Designing a nanobody against protein ninG

The target is protein ninG: MPKRKKSVRSLIKKLDKVFSEFTRKKGAIDGTEKCVTCGVRRPWKELQCGHFISRRHASVRFDSRNVAPQCARCNVFRYGEQYLFGKYVDDTYGVGTADALFEKSRESKKWSIPELEELIEHYNKLNNLDAMKTR

The starting nanobody, numbered sequentially along its chain: QVQLVESGGGLVQAGGSLRLSCAASGFTLGPPYEYWYRQAPGKEREWVAAISWLDGSTEYADSVKGRFTISRDNAKNTVYLQMNSLKPEDTAVYYCYVDYLRMYWGQGTQVTVSA

A model of the two together, with the target as the first chain:
């Protein structure tokens, strides 16, 4: 195995980082965003990328409907507040969204290097847009 | 300027078909996902279908499964919703949504299915 070859595992970690940044930043106003489960407003950099369905489920790990900004209290100490998170998901996108994510999470997904590289490029571009820079 | 424009709606009799389009301008549709939602008068917006731009996998709400097909055309920067065997219960404004900025909910296209 070439020592410089990128791996699926390393690319997933890189994508986690840029996807988390996008998720926490895209809805921010004047640098702050709300925790979607308790409503506390914090600088977006202090929020975490919470997952409605655990990111161990590859099929939904990078589905934007499955993630949202959460404070550490909700995401860590209250175990993600899944009930409130599910209500947020349906309120934000539409009824049936939370159920769709649950069903999708039951499907297997094996990420390929080209897929992961495409997603990384996509979120890097979004994070660097002028509209995102003013957040 | 970035816009999403839904089109293809109209009036159709029950049992008929329509094909909706969601075209982006100023932005290339791409990873990771595109979604269709709909909202009937007096009801909450509901999820209809999703497609992965990465591997082409599709998902459908139970109420439309087997009748609706989501697809994409990368060359035209467009996603489609083929709606077959339409029922009066499918009457709604149909919206596409992409994972970009939240401001990219389209204006919607009206589908009306008469008995």
């Amino acid at each position: 195995m070439p020592k410089r070859k990128k791996s699926v595992r390393s690319l997933i970690k890189k994508l986690d980082k840029v996807f988390s940044e996008f998720t926490r930043k895209k809805g921010a106003i004047d640098g702050t965003e709300k925790c979607v489960t308790c409503g506390v407003r914090r600088p977006w950099k202090e929020l975490q990328c919470g997952h409605f369905i655990s990111r161990r489920h590859a099929s939904v790990r990078f589905d934007s409907r499955n993630v949202a900004p959460q404070c550490a209290r909700c995401n860590v100490f209250r175990y993600g507040e899944q009930y409130l998170f599910g209500k947020y998901v349906d309120d934000t996108y539409g009824v049936g969204t939370a159920d769709a994510l649950f069903e999708k999470s039951r499907e297997s997904k094996k990420w390929s290097i080209p897929e992961l590289e495409e997603l990384i490029e996509h979120y890097n571009k979004l994070n660097n847009l002028d509209a995102m820079k003013t957040r | 300027q970035v816009q999403l424009v839904e089109s293809g709606g109209g009036l159709v009799q029950a049992g008929g078909s329509l094909r909706l389009s969601c075209a982006a301008s100023g932005f290339t549709l791409g990873p990771p996902y595109e979604y269709w939602y709909r909202q009937a008068p007096g009801k909450e917006r509901e999820w209809v279908a999703a497609i992965s731009w990465l591997d082409g996998s599709t998902e459908y709400a139970d109420s439309v499964k087997g009748r609706f097909t989501i697809s994409r055309d990368n060359a035209k920067n467009t996603v489609y919703l083929q709606m077959n065997s339409l029922k009066p219960e499918d009457t709604a404004v149909y919206y596409c949504y992409v994972d970009y900025l939240r401001m990219y909910w389209g204006q919607g296209t009206q589908v009306t299915v008469s008995a």

All structures and outcomes here are computed by a structure prediction model, and none comes from a binding measurement.

What happens if the binder takes two swaps at once, leucine 54 to arginine in CDR2 and aspartate 99 to glutamate in CDR3? Leu54 rests against the target's Trp111, Glu115, Glu118 and Leu119. Asp99 forms a salt bridge with target Lys26 and hydrogen bonds with Ser64 and Tyr123.

Prediction: The design ranks far worse than its parent, the best design so far. The model finds no reliable way to dock it, and the two swaps cannot be judged separately.

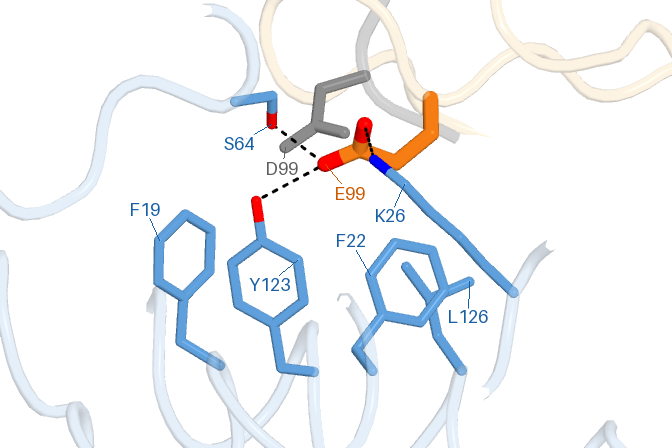
Binder aspartate 99 to glutamate, with the old side chain gray, the new one orange and target residues, including Lys26, Ser64 and Tyr123, blue. In every panel, a dashed line is a polar contact in that particular model; some don't hold up in repeat predictions, and the text doesn't count them.

What about leucine 101 to glutamine, in the binder's CDR3? The leucine touches target Met132.

Prediction: This swap is strongly disfavored, and the binding pose becomes uncertain. A polar amide is probably a poor partner for the greasy methionine.

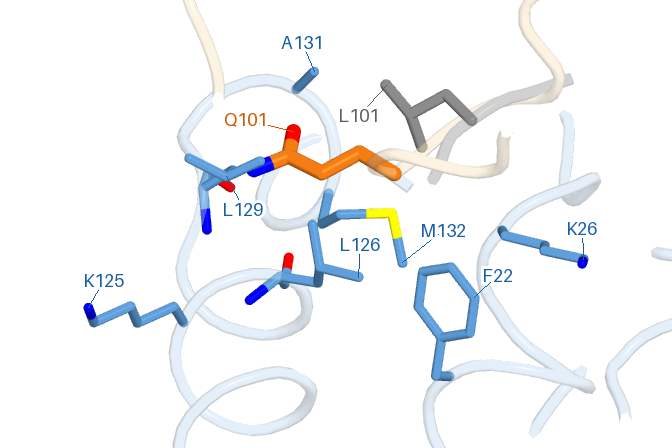
Binder leucine 101 to glutamine, overlaid on the parent's pose near target Leu129 and Met132.

How does changing binder aspartate 99 to asparagine fare? The side chain that pairs with target Lys26 keeps roughly its shape but becomes neutral.

Prediction: It scores far below the parent, with no dependable placement on the target. Since asparagine can still form hydrogen bonds, the missing charge is the likely cause.

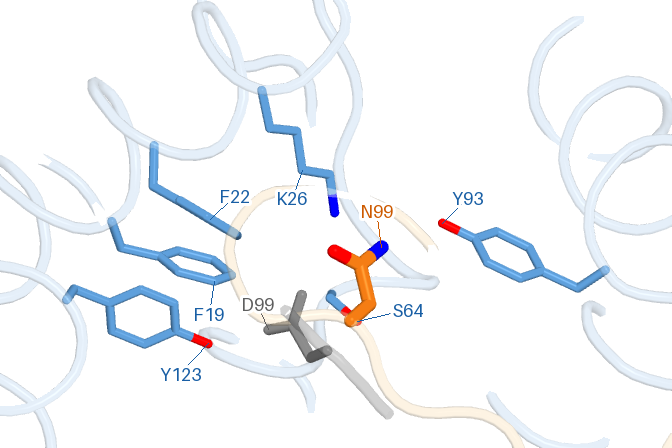
Binder aspartate 99 to asparagine, overlaid on the parent's pose beside target Lys26, Ser64 and Tyr123.

And binder aspartate 99 to serine? This puts a small hydroxyl where the carboxylate meets target Lys26, Ser64 and Tyr123.

Prediction: Serine also ranks far worse, and no convincing complex emerges. A short, neutral side chain presumably cannot stand in for the salt bridge.

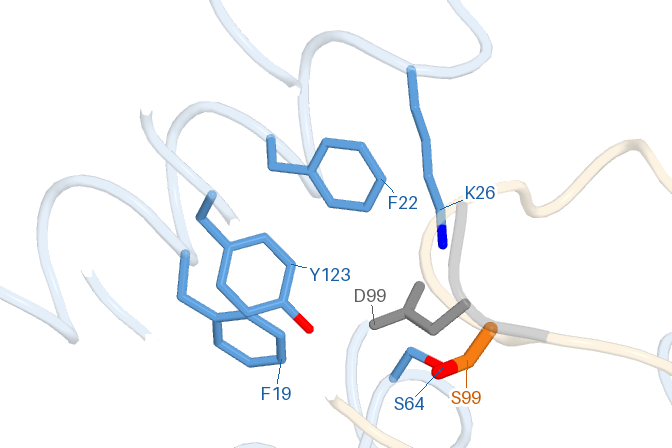
Binder aspartate 99 to serine, placed on the parent's pose with target Lys26, Ser64 and Tyr123.

What if the binder combines tyrosine 35 to leucine in CDR1 with aspartate 55 to tryptophan in CDR2? Tyr35 hydrogen bonds to target Asp63 and leans on Arg65. Asp55 makes a salt bridge with target Lys109, while lying near the similarly charged Glu115.

Prediction: The pair is predicted to be very damaging, leaving the pose unresolved. Both swaps trade polar partners for hydrophobic side chains, so either could be responsible.

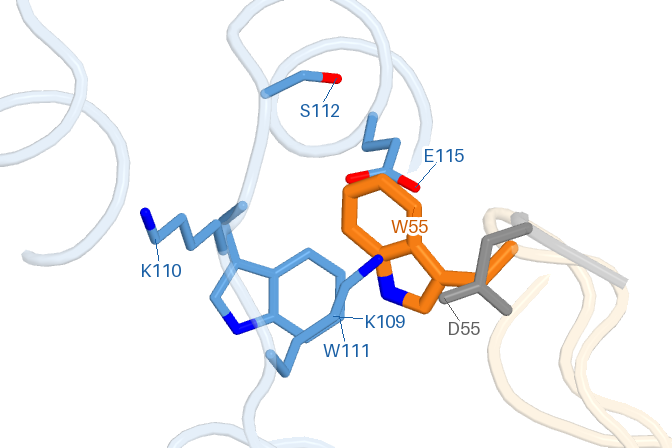
Binder aspartate 55 to tryptophan, overlaid on the parent's pose near target Lys109, Trp111 and Glu115.

What does binder tyrosine 35 to aspartate do? An acid replaces the ring that contacts target Asp63 and Arg65.

Prediction: The calculation strongly disfavors it and cannot place the binder with confidence. Aspartate may repel target Asp63, and like leucine it lacks tyrosine's reach and hydroxyl.

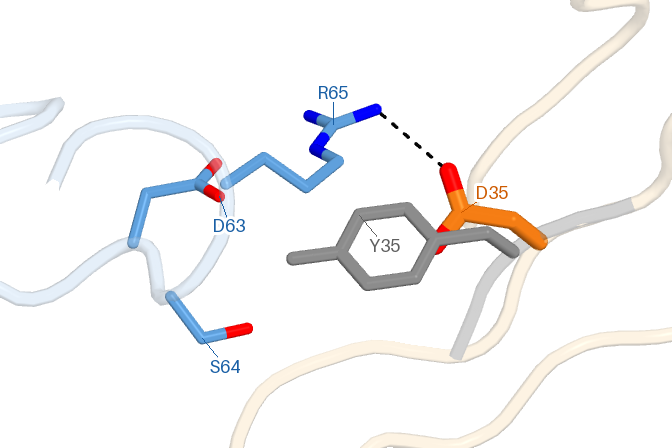
Binder tyrosine 35 to aspartate, with target Asp63, Ser64 and Arg65.

How does the binder respond to tyrosine 97 to phenylalanine? This CDR3 residue sits against target Tyr93, and the swap removes only its hydroxyl.

Prediction: The design ranks worse. Phe97 still meets target Tyr93, but binder Asp99 loses its hydrogen bond to target Ser64. The hydroxyl may help organize that polar neighborhood.

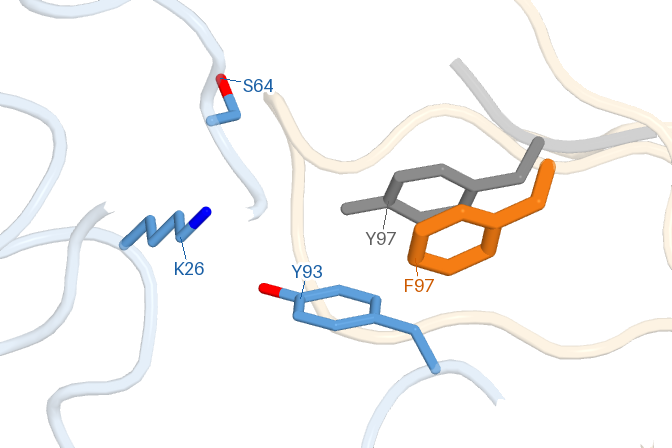
Binder tyrosine 97 to phenylalanine, with target Lys26, Ser64 and Tyr93.

What comes of proline 32 to valine in the binder's CDR1? The proline lies against target Tyr123, on a helix.

Prediction: Valine scores above the parent and is carried forward. It only grazes target His122, but other contacts shift. Binder Tyr35 gains a hydrogen bond to target Arg65, and binder Leu101 gains a backbone hydrogen bond with target Arg135, while binder Pro31 loses its backbone bond with target His122. Removing the proline's constraint may let the loops settle more comfortably.

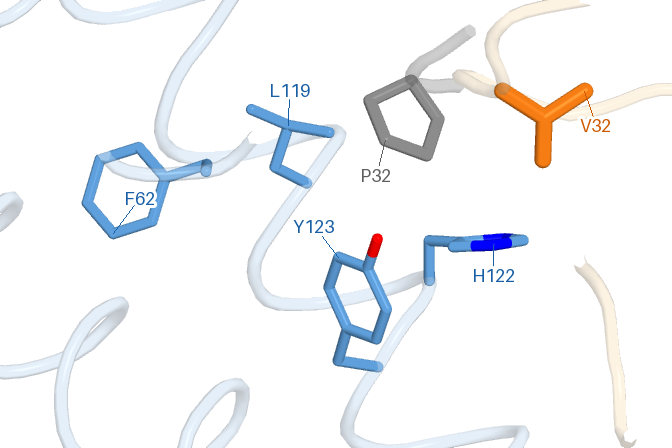
Binder proline 32 to valine, with target Leu119, His122 and Tyr123.

Next door, what about binder tyrosine 33 to glutamate? In the parent, this CDR1 tyrosine touches target Asp63 and Lys104 and hydrogen bonds to the lysine.

Prediction: The swap is favored, and this design becomes the parent. Glu33 forms a salt bridge with target Lys104. That apparently outweighs both its closeness to the negative target Asp63 and the loss of the hydrogen bond from binder Tyr35 to target Arg65.

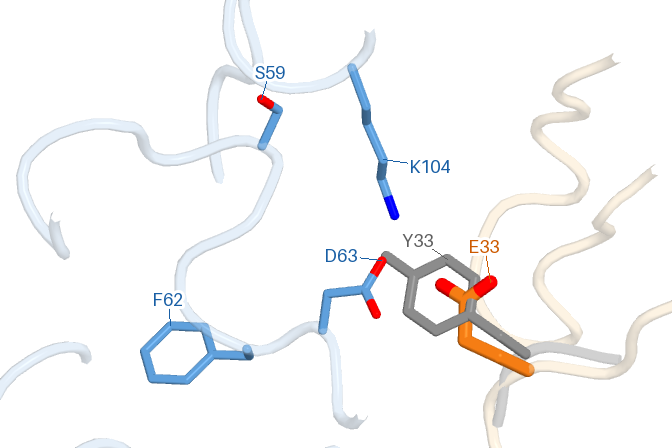
Binder tyrosine 33 to glutamate, with target Asp63 and Lys104.

What happens when aspartate 99 to glutamate is paired with methionine 103 to glutamine, both in the binder's CDR3? Asp99 currently pairs with target Lys26 and touches Ser64, while Met103 lies against target Thr92 and Tyr93.

Prediction: Together they rank far worse. Glu99 keeps the salt bridge and hydrogen bonds to target Ser64 and Tyr93, but Gln103 hardly reaches the methionine's partners. Binder Tyr35 regains its bond to target Arg65, and binder Leu101 loses its bond with target Arg135. Weaker packing or a loop displaced by the longer acid could explain the drop, though neither swap is tested alone.

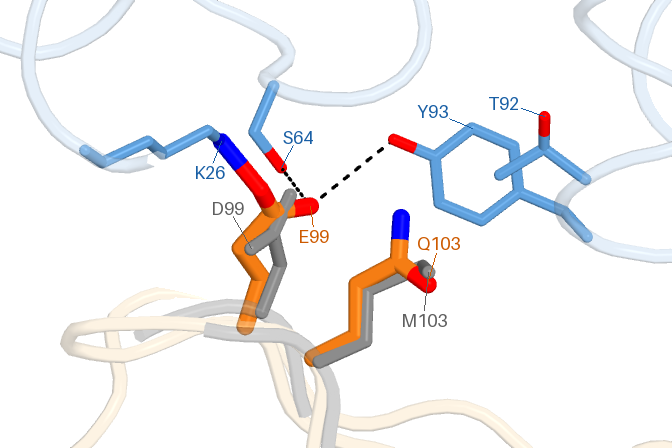
Binder aspartate 99 to glutamate and methionine 103 to glutamine, with target Lys26, Ser64, Thr92 and Tyr93.

How does the binder fare with leucine 29 to valine in CDR1 plus leucine 101 to tyrosine in CDR3? Leu29 contacts target Lys125 and Leu126. Leu101 contacts target Leu129 and Met132 and has the backbone hydrogen bond with Arg135.

Prediction: The combination is predicted to be advantageous, and both swaps pass into the new parent. Val29 makes no consistent contact with the target, whereas Tyr101 keeps the leucine's contacts and adds target Ala131. The ring may cover this hydrophobic patch more fully, but the gain belongs to the pair.

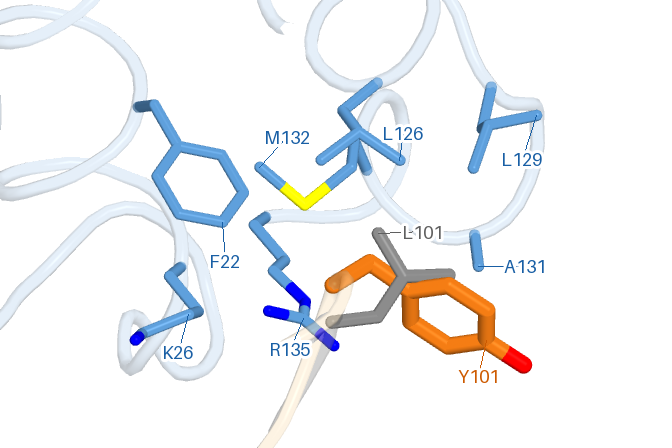
Binder leucine 101 to tyrosine, with target Leu129, Ala131, Met132 and Arg135.

What about binder tyrosine 101 to arginine? A flexible, positive side chain replaces the ring lying on target Leu129, Ala131 and Met132.

Prediction: Arginine scores far below the parent, and the model settles on no clear pose. As with glutamine, a strongly polar group seems ill suited to this patch.

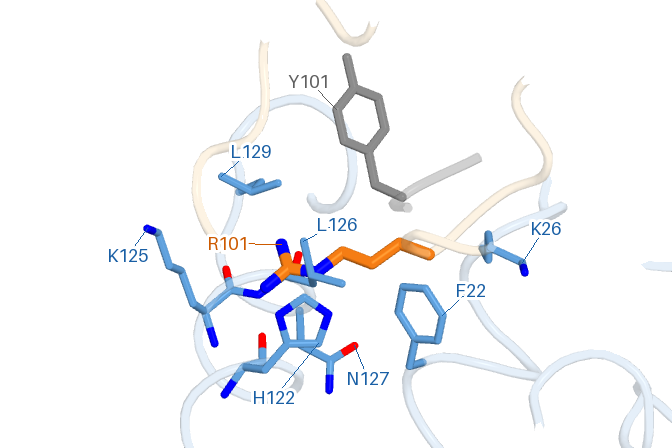
Binder tyrosine 101 to arginine, placed on the parent's pose near target Lys26, Leu126 and Leu129.

What if the binder takes proline 31 to isoleucine in CDR1 and glutamate 59 to serine in CDR2? Pro31 nestles against target Glu118, Leu119 and His122. Glu59 touches target Lys104 and sits near another acid, target Glu107.

Prediction: This design is heavily disfavored. Ile31 has only a backbone hydrogen bond with target His122, and Ser59 has no lasting contact. Binder Trp53 now touches target Leu119, while binder Val32 leaves target His122. Lost packing at either swapped position could be the cause.

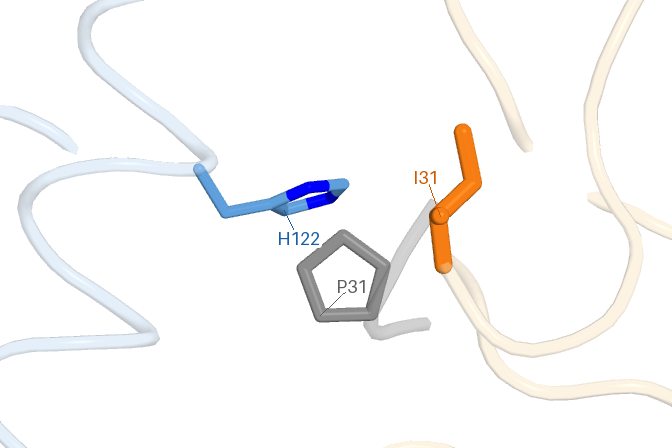
Binder proline 31 to isoleucine beside target His122, with the parent overlaid on the new pose.

What does binder proline 31 to isoleucine do alone? Glu59 stays, and only the residue facing target Glu118, Leu119 and His122 changes.

Prediction: It ranks far worse, with no trustworthy pose, so this swap is enough for a large loss. Proline's compact ring probably fits the helix and shapes CDR1 in a way isoleucine cannot.

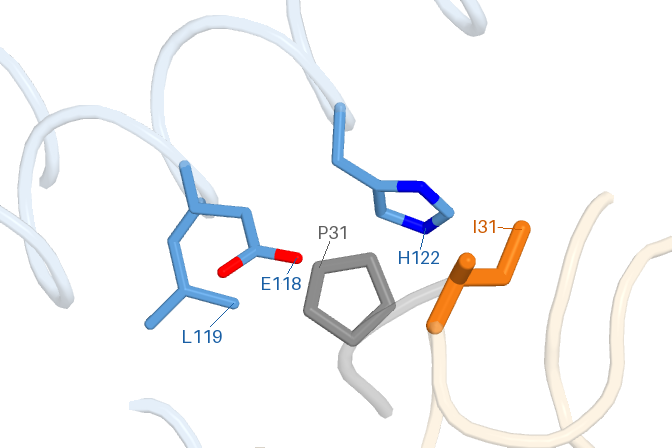
Binder proline 31 to isoleucine, overlaid on the parent's pose with target Glu118, Leu119 and His122.

How about binder aspartate 99 to glycine? This removes the side chain that bonds with target Lys26 and Ser64 and frees the backbone.

Prediction: Glycine is predicted to be highly damaging, and the binder's position becomes uncertain. Loss of the salt bridge is again a likely reason, perhaps compounded by a floppier loop.

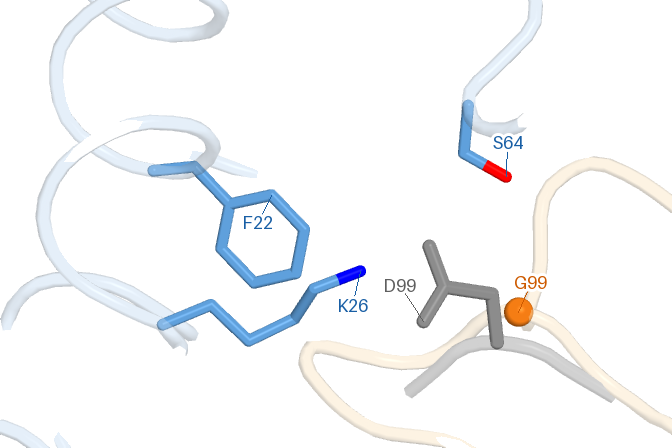
Binder aspartate 99 to glycine, placed on the parent's pose with target Phe22, Lys26 and Ser64.

What follows from binder tyrosine 101 to phenylalanine? The ring that contacts target Leu129, Ala131 and Met132 stays, minus its hydroxyl.

Prediction: The design scores far below the parent. Phe101 touches the same three residues, and binder Thr28 picks up target Leu129, but the backbone hydrogen bond with target Arg135 disappears. The hydroxyl may help position the loop, although the contacts do not fully explain so large a drop.

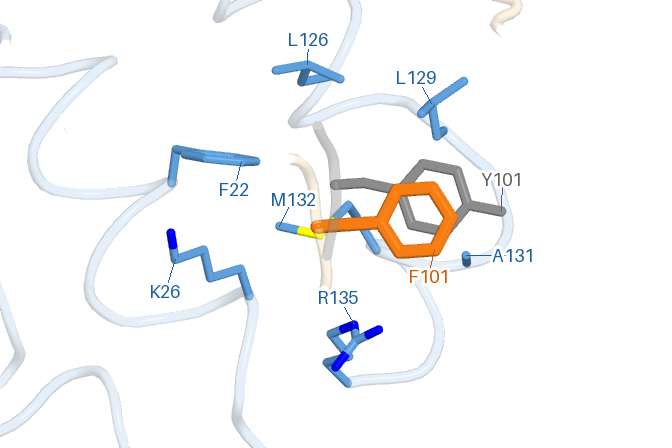
Binder tyrosine 101 to phenylalanine, with target Leu129, Ala131, Met132 and Arg135.

What is the effect of binder aspartate 55 to tyrosine? The aspartate pairs with Lys109 in a target loop and lies close to target Glu115.

Prediction: The calculation strongly disfavors the swap. Tyr55 gives up the salt bridge and lies on target Trp111, Glu115 and Leu119, while binder Leu54 loses the first two of these. Elsewhere, binder Val32 and Tyr100 reach target Tyr123 and Leu129, respectively, and binder Glu59 moves from target Glu107 into a salt bridge with Lys104. These gains apparently cannot repay the lost charge pair and the displaced leucine.

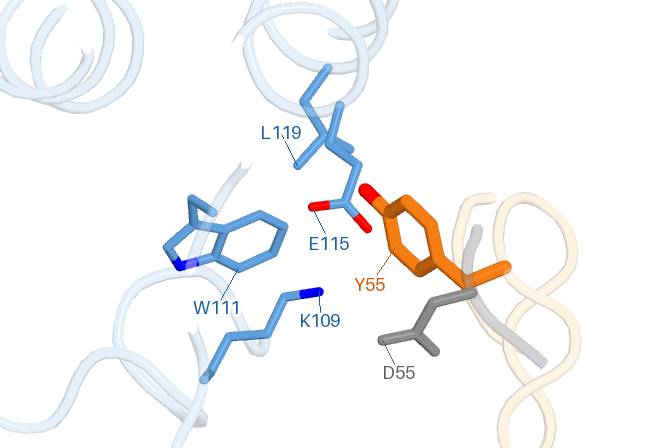
Binder aspartate 55 to tyrosine, with target Lys109, Trp111, Glu115 and Leu119.

What about binder glutamate 59 to isoleucine? A branched hydrocarbon replaces the acid that rests on target Lys104 near Glu107.

Prediction: Isoleucine ranks far worse, although it touches target Glu103 and Lys104. This charged surface may prefer an acid near its lysine, even with a like charge close by.

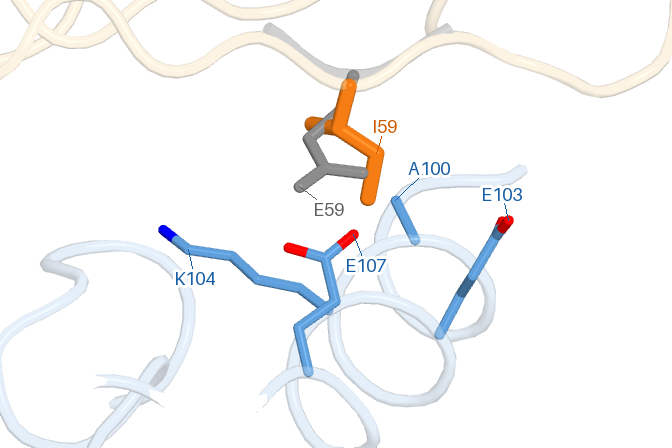
Binder glutamate 59 to isoleucine, with target Glu103, Lys104 and Glu107.

The best design overall carries four swaps: leucine 29 to valine, proline 32 to valine, tyrosine 33 to glutamate and leucine 101 to tyrosine. It ranks far better than the starting nanobody, and its interface is predicted with confidence.

Its sequence is: QVQLVESGGGLVQAGGSLRLSCAASGFTVGPVEEYWYRQAPGKEREWVAAISWLDGSTEYADSVKGRFTISRDNAKNTVYLQMNSLKPEDTAVYYCYVDYYRMYWGQGTQVTVSA

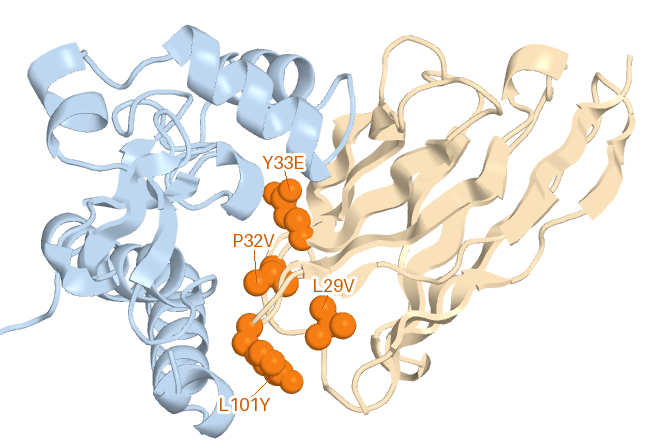
The final complex, with the target pale blue, the binder pale orange and the side chains that differ from the start as orange spheres.

Against ninG, the predictions favor binder acids facing target lysines: Asp99 with Lys26, Asp55 with Lys109, and Glu33 and Glu59 with Lys104. Every neutral replacement tried at binder positions 55, 59 and 99 ranks far worse. So does the longer glutamate at 99, although it only appears alongside other swaps.

They also favor close packing along the target's stretch from Glu118 to Met132. On the binder, that means proline at 31 and tyrosine at 101, where glutamine, arginine and even phenylalanine are best avoided. Valine is preferred to proline at 32, and tyrosines are worth keeping at 35 and 97. Leu54 and Met103 add packing, though neither is tested alone. The binder's framework residues Tyr37, Glu44 to Trp47 and Trp105 hold the target's surface around Tyr93 and Val95 in both the starting and final models, but no swap probes them.

Above all, the predictions argue against trading a charge pair for bulk, or judging a swap by its new contacts alone. Tyrosine at binder position 55 adds contacts and ranks far worse, while valine at 32 makes only light contact and ranks better.